# Designing a nanobody against a WbuC-family cupin

The target is a bacterial cupin fold metalloprotein of the WbuC family, possibly one domain of it: MKLITFGMVDELIAKAGATSRLRINHNIHESLSDPVQRLFIAAWRSSYFRPHRHPEKSEFAIVIRGLFDVIFFDDDGVVTERISAGPGTDTFAMEIPAGRYHTWIPMAEQSVFFEVKAGPYDPAASLLFAPWSPAEGTAQVKEFQAWLHTARIGERIL

The starting binder is a nanobody (VHH): QVQLQESGGGLVQPGGSLRLSCAASGSTVRILIVGWYRQAPGKQREPVAISNNEFDPMYAEPVKGRFTISRDNAQNKVYLQMNSLKPEDTAVYYCWLLNRYTEEQSWGQGTQVTVSS

Computed backbone of the complex, before any changes:
Amino acid sequence: MKLITFGMVDELIAKAGATSRLRINHNIHESLSDPVQRLFIAAWRSSYFRPHRHPEKSEFAIVIRGLFDVIFFDDDGVVTERISAGPGTDTFAMEIPAGRYHTWIPMAEQSVFFEVKAGPYDPAASLLFAPWSPAEGTAQVKEFQAWLHTARIGERIL
Amino acid sequence: QVQLQESGGGLVQPGGSLRLSCAASGSTVRILIVGWYRQAPGKQREPVAISNNEFDPMYAEPVKGRFTISRDNAQNKVYLQMNSLKPEDTAVYYCWLLNRYTEEQSWGQGTQVTVSS
């Protein structure tokens, strides 16, 4: 039996704050072969999730702490949806369809979501980054992230 | 870009051991997500072992407890120690690296491992 406690979530948030990415995963699945990936992601406000899509797998997510905005894009980087998700909103969970470009924007200083998706875990095949988005750790991230915080449906970064 | 060269494959009897090596050039393995994949005849390529510096290495279920991924930052190498080998482990083994900052993937050309009586 694995018990996940609020104390463990607090520790995960603290660990996330100590990383250069300001986020960290806690995998409940112990094997790459597990048919059900299930994990917690803790993130601080400045953490940058590069826009990406999963070609063949949907993801189910529940925000258990803090607040995220989830942004969807078309292939050209135009915002098609923006959804506020968290315990203090009307939306606390969502399913992200396979093939849709999306990103998570932490809106609270400390936020955590739980994610479930089909296994097995294959990091080489599971994720395609949006070519119009800057790679993590590049100088362009700061300006792009500032735009993401205010981006509205129909907009794209130029 | 990172370039990869595998070595250490070969023919081995069931129960034997092999150590695969992957030499990386063009970047340091310290900043990379590293892994080993395998492709058996007529099957899809599958991940065998994945390592980064943020969590314990993860393994495919059939190899847990028998295989160990490791890295040597001084020599810029990644290893797969394979113990208690079984005929089902027969495959081409590929070294794989992901640069988490550029998000570019690199693959080796593969090394054959054959486990046969």

Numbering runs sequentially along each chain, without an antibody scheme. The site includes the target's H29–L32 loop, the stretch D122–A124, and R50 and F129. The binder initially meets these mainly with CDR2, CDR3 and framework residues.

Every structure here, and every gain, loss or tie, is a computational estimate rather than a measurement. Each mutant is built on and compared with the incumbent, the best design so far. Substitutions are always in the binder.

## Mutant 1

Q: What does Y101F do in CDR3?

A: Predicted affinity is about unchanged, so the starting design stays. Tyrosine only grazes target S20 and A135–G137, while phenylalanine rests against G137. The hydroxyl appears to contribute little.

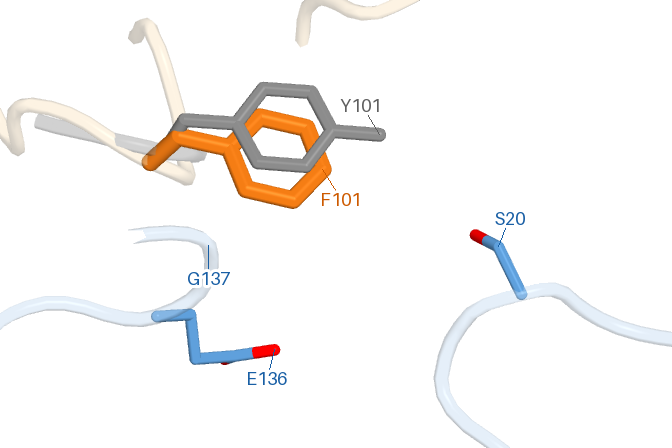
Y101F near target S20, E136 and G137, with the old side chain gray, the new one orange and target residues blue. In every panel, a dashed line is a polar contact in that particular model; the discussion ignores those that don't recur across predictions.

## Mutant 2

Q: How does T102S, also in CDR3, fare?

A: The predicted effect is neutral, and it is not kept. Threonine brushes target A135 and serine makes no stable contact, so there was probably little to lose.

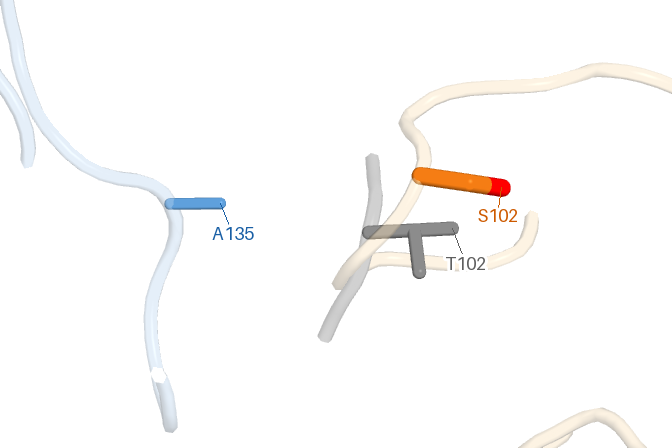
T102S beside target A135.

## Mutant 3

Q: What follows from E103L in CDR3?

A: The mutant ranks far worse. Glutamate forms a salt bridge with target R50 and lies against F129, though near the like-charged E136. With leucine, the binder cannot be placed reliably. Leucine cannot pair with arginine and may also fit this spot poorly.

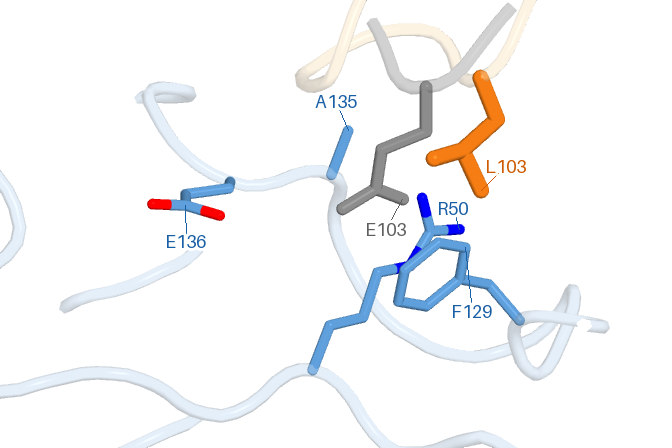
E103L with target R50, F129 and E136.

## Mutant 4

Q: How does F55V+Y59S+E103K, spanning CDR2 and CDR3, compare?

A: It is strongly disfavored by the calculation, which finds no dependable pose. Originally, F55 skims target N27, and Y59 hydrogen-bonds through its backbone to target S31 and L32. Lysine at 103 could repel target R50, but its share of the loss is not isolated.

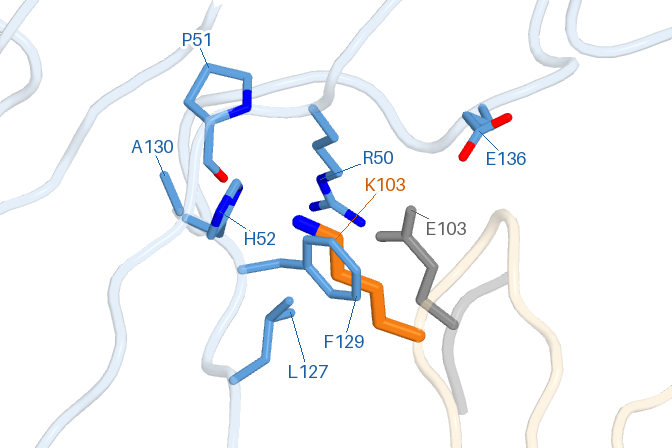
E103K laid onto the earlier pose, near target R50, F129 and E136.

## Mutant 5

Q: What is the effect of E103G?

A: Predicted affinity decreases sharply, and the binding arrangement becomes uncertain. Glycine has no side chain to offer target R50 or F129, which suggests that this design depends on contact there.

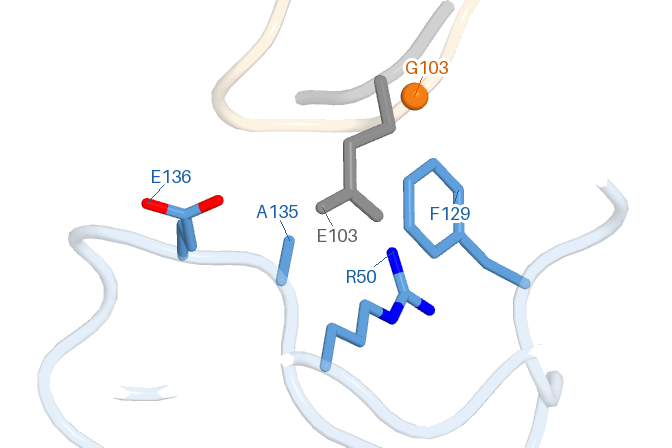
E103G laid onto the earlier pose, near target R50 and F129.

## Mutant 6

Q: Where does I50T+Y59D+E103K rank?

A: It ranks far worse, with no trustworthy pose. In CDR2, threonine replaces an isoleucine nestled against target L32 and P123, and aspartate replaces an aromatic ring. Lysine again displaces the acid that pairs with target R50. Any of these could contribute.

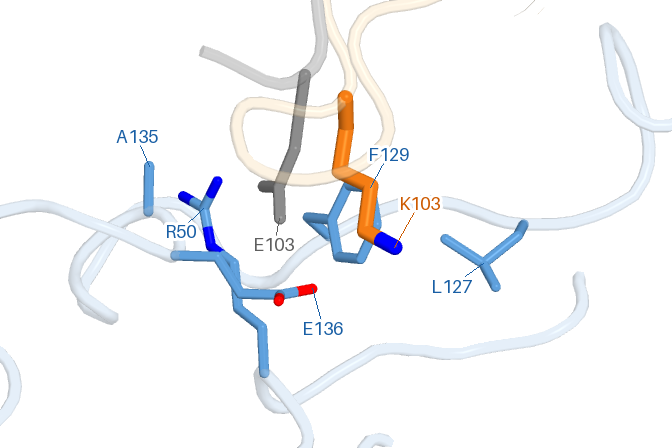
E103K laid onto the earlier pose, near target R50, L127 and F129.

## Mutant 7

Q: What does F55N+T102W+E103F do?

A: The calculation rates it about level, and the incumbent stays. F103 gives up the salt bridge but still lies against target R50 and F129, as suits a flat ring. N55 gains a hydrogen bond to the backbone of target N25, while W102 only brushes A135. An acid at 103 is thus dispensable in this combination, though the other substitutions may compensate.

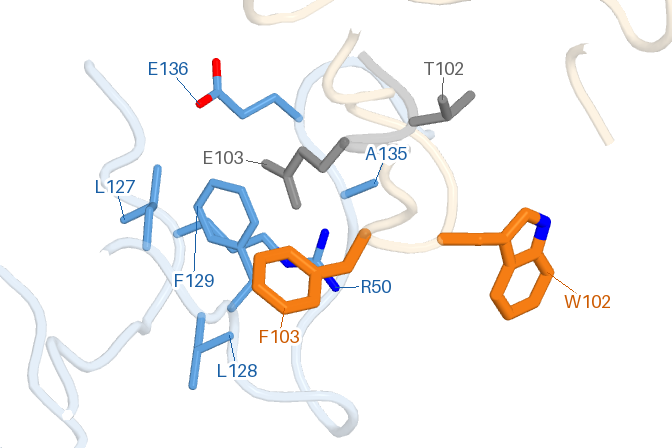
E103F and T102W near target R50, F129 and A135.

## Mutant 8

Q: How does R30N+Y59F+E103D, with a substitution in each CDR, fare?

A: Predicted affinity increases, and this becomes the incumbent. D103 keeps the salt bridge to target R50 and the contact with F129, and its shorter reach may ease repulsion from E136. F59 retains the backbone hydrogen bond to target L32 but loses the one to S31. Binder position 30 has no lasting contact either way, while F55 and M58 settle against target N27. No single substitution can be credited.

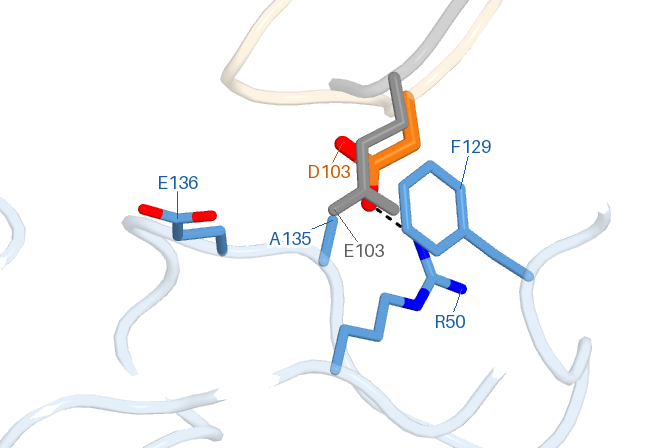
E103D with target R50, F129 and E136.

## Mutant 9

Q: What comes of M58Q+F59Y+L98Y in CDR2 and CDR3?

A: The predicted effect is negative. M58 lies along target N27 and H29–L32, whereas glutamine hydrogen-bonds to N27 and H29 and packs only against L32. Y59 keeps the backbone bond. Y98 meets target L127 and F129, but D103 loses its F129 contact. The new contacts may not repay the lost packing.

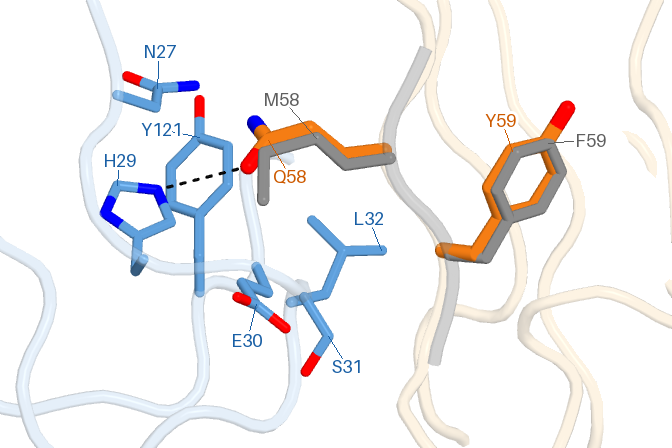
M58Q and F59Y beside target N27 and H29–L32.

## Mutant 10

Q: What does V34A do in CDR1?

A: It is strongly favored by the calculation and becomes the incumbent. Neither valine nor alanine holds a contact with the target, so direct contacts do not explain the gain. Binder N53 now packs against target R21 and bonds to it through its backbone. The smaller side chain may let the loops settle differently.

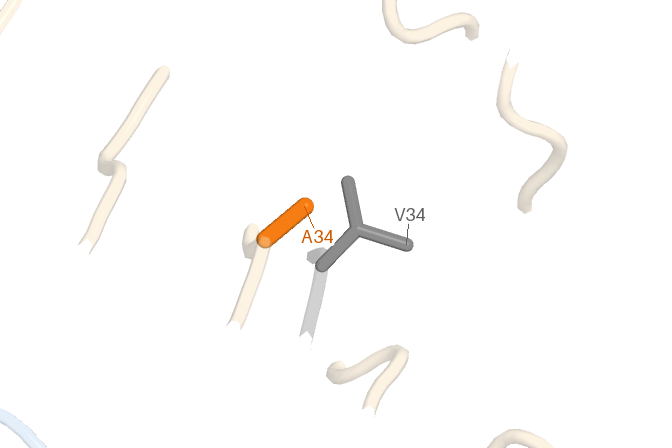
V34A, with no target residue close enough to draw.

## Mutant 11

Q: How does I50S in CDR2 compare?

A: It ranks worse. Isoleucine sits against target L32, Y121 and P123, while serine only skims L32 and P123. Binder L32 and I33 also lose their packing on the target. This hydrophobic patch probably needs more nonpolar bulk than serine supplies.

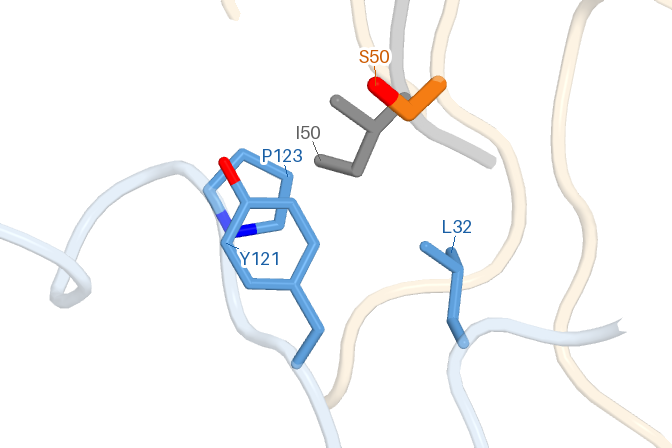
I50S with target L32, Y121 and P123.

## Mutant 12

Q: What is the effect of E54G in CDR2?

A: Predicted affinity falls steeply. Glutamate forms a salt bridge with target R21, and glycine makes no persistent contact. Neighboring N53 also stops packing against R21. Both the missing charge and a more flexible loop are plausible causes.

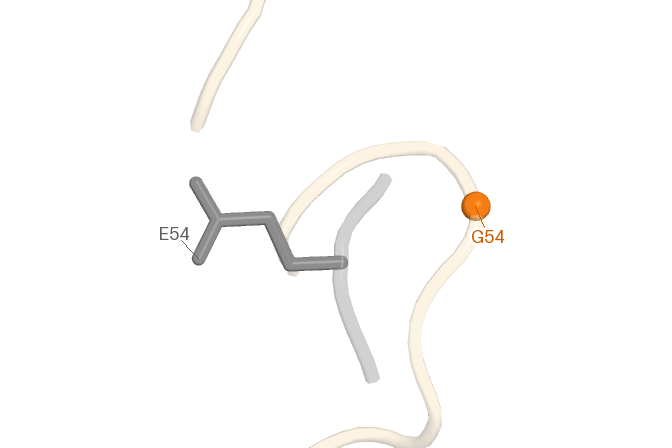
E54G, with the old binder laid onto the new pose and no target residue close enough to draw.

## Mutant 13

Q: How does L98Y fare by itself?

A: The predicted effect is strongly negative. Tyrosine presses against target F129, which leucine only grazes. However, binder L32, I33 and I50 lose contact with target F129, P123 and Y121, respectively. The larger ring may gain its contact by displacing others.

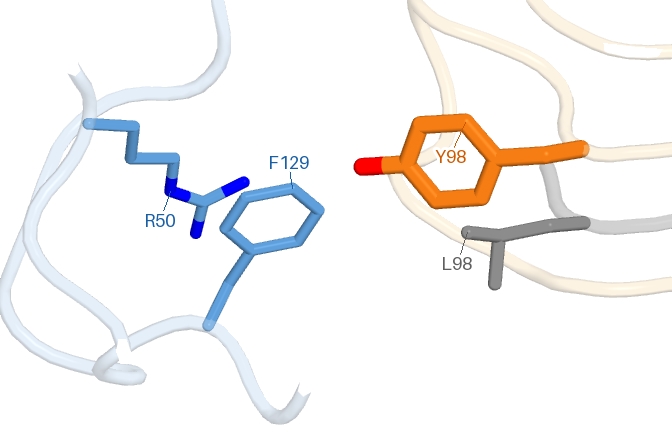
L98Y near target R50 and F129.

## Mutant 14

Q: What does L32F+M58R+F59N do in CDR1 and CDR2?

A: Predicted affinity decreases greatly. Binder residue 32 moves from target F129 to R21, and N53 loses its packing and backbone bond with R21. R58 keeps only target L32 from methionine's contacts, while N59 preserves the backbone bond to that residue. The loss cannot be assigned to one substitution.

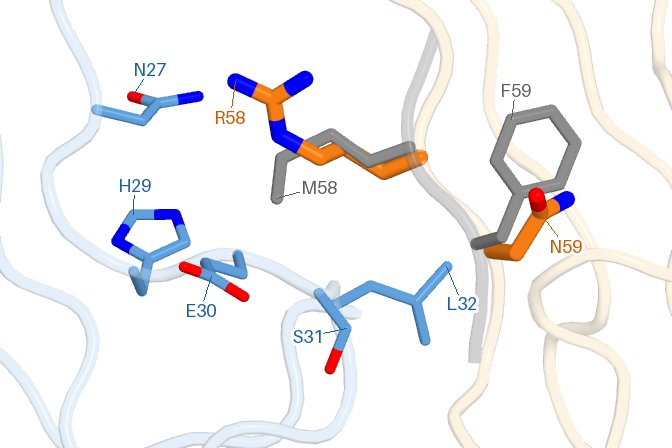
M58R and F59N beside target N27 and H29–L32.

## Mutant 15

Q: Where does M58Q rank by itself?

A: It ranks far worse. Glutamine hydrogen-bonds to target H29 and still touches L32, but gives up methionine's packing along H29, E30 and S31. Although those target residues are polar, a flexible nonpolar chain lying across them appears more useful than the added bond.

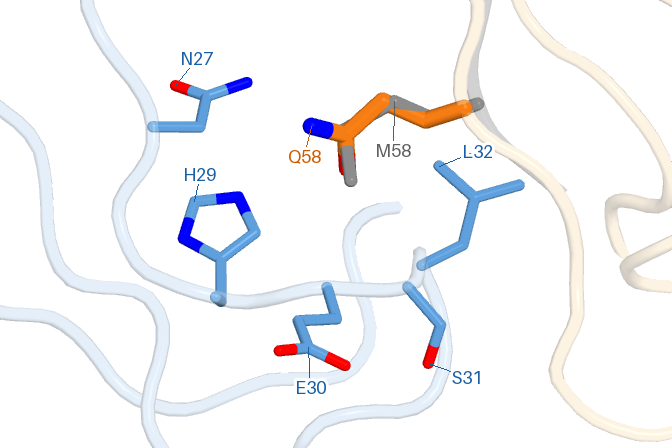
M58Q beside target N27 and H29–L32.

## Mutant 16

Q: What follows from N53T in CDR2?

A: It is disfavored by the calculation. Asparagine packs against target R21 and hydrogen-bonds to it through both side chain and backbone. Threonine merely brushes target R21 and I24, perhaps because it is shorter and branched. A new salt bridge from binder E54 to target R23 does not make up the difference.

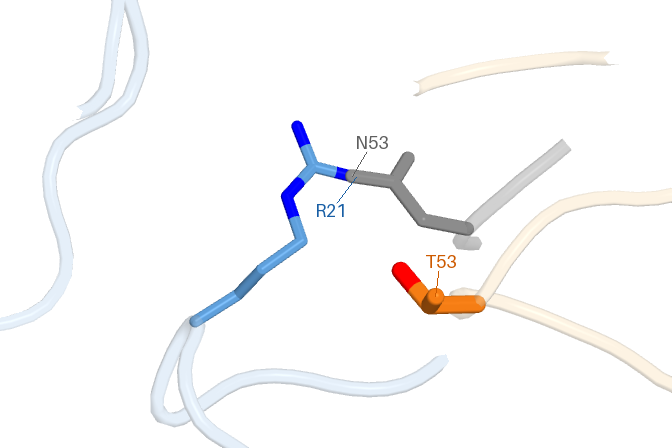
N53T beside target R21.

## Mutant 17

Q: How does E54D+M58E+D103G fare?

A: Predicted affinity drops sharply. D54 preserves the salt bridge with target R21. E58 hydrogen-bonds to target N27 and H29 but packs only against L32. G103 loses the bridge to target R50 and hardly reaches F129. Earlier single substitutions make 58 and 103 the likelier causes, though neither is isolated here.

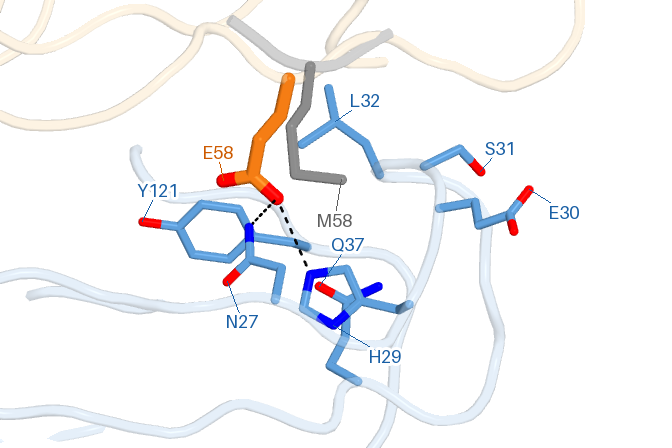
M58E near target N27, H29–L32 and Y121.

## Mutant 18

Q: What does N52E+M58Q+R100A do in CDR2 and CDR3?

A: The calculation strongly disfavors it. E52 hydrogen-bonds to target Y121, which asparagine only grazes, but binder I50 loses its packing there. Position 100 has only marginal contacts before and after. Q58 again trades broad packing for hydrogen bonds and, given its effect alone, could account for much of the loss.

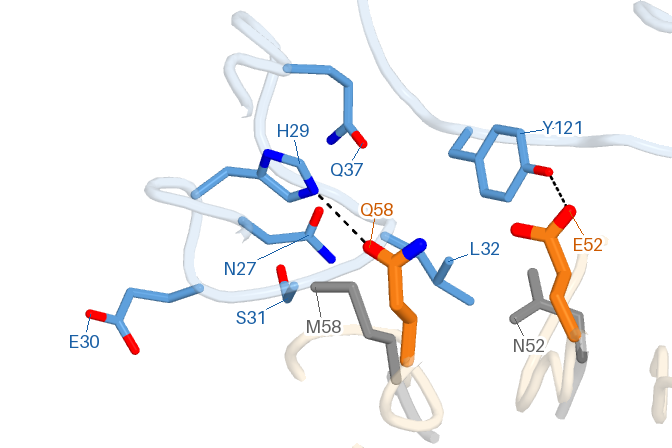
M58Q and N52E near target N27, H29–L32 and Y121.

## What this target wants

The best design is mutant 10, which carries R30N+V34A+Y59F+E103D and ranks far better than the start, with a confidently predicted interface: QVQLQESGGGLVQPGGSLRLSCAASGSTVNILIAGWYRQAPGKQREPVAISNNEFDPMFAEPVKGRFTISRDNAQNKVYLQMNSLKPEDTAVYYCWLLNRYTDEQSWGQGTQVTVSS

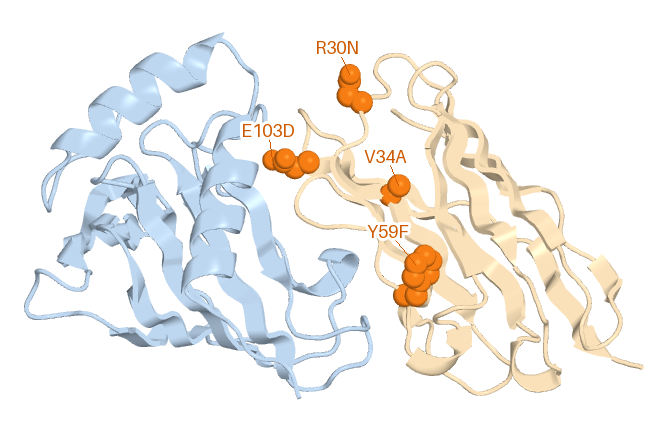
The final complex, with the target pale blue, the binder pale orange and the side chains that differ from the start as orange spheres.

The predictions favor nonpolar packing flanked by well-placed polar groups. In the binder, M58 should lie along target H29–L32, and I50 should cover target L32, Y121 and P123. Target R21 is best served by an asparagine at 53 and an acid at 54. At 103, the preferred design uses aspartate to pair with target R50 and touch F129, although phenylalanine is tolerated in one combination. Alanine is favored over valine at 34, apparently indirectly.

Binder Y37, P47, W96, Q105 and W107 hold target D122–A124 in the model, while E61 and K64 engage target S31 and E30, respectively. None of these is tested by substitution. Conservative changes at binder 101 and 102 make little difference.

The calculations argue against serine at binder 50, threonine at 53, glycine at 54, tyrosine at 98, and leucine or glycine at 103. Lysine at 103 and charged residues at 58 also fare poorly, though only combinations test them. Glutamine at 58 shows that an added hydrogen bond can come with lower predicted affinity when it replaces broad packing.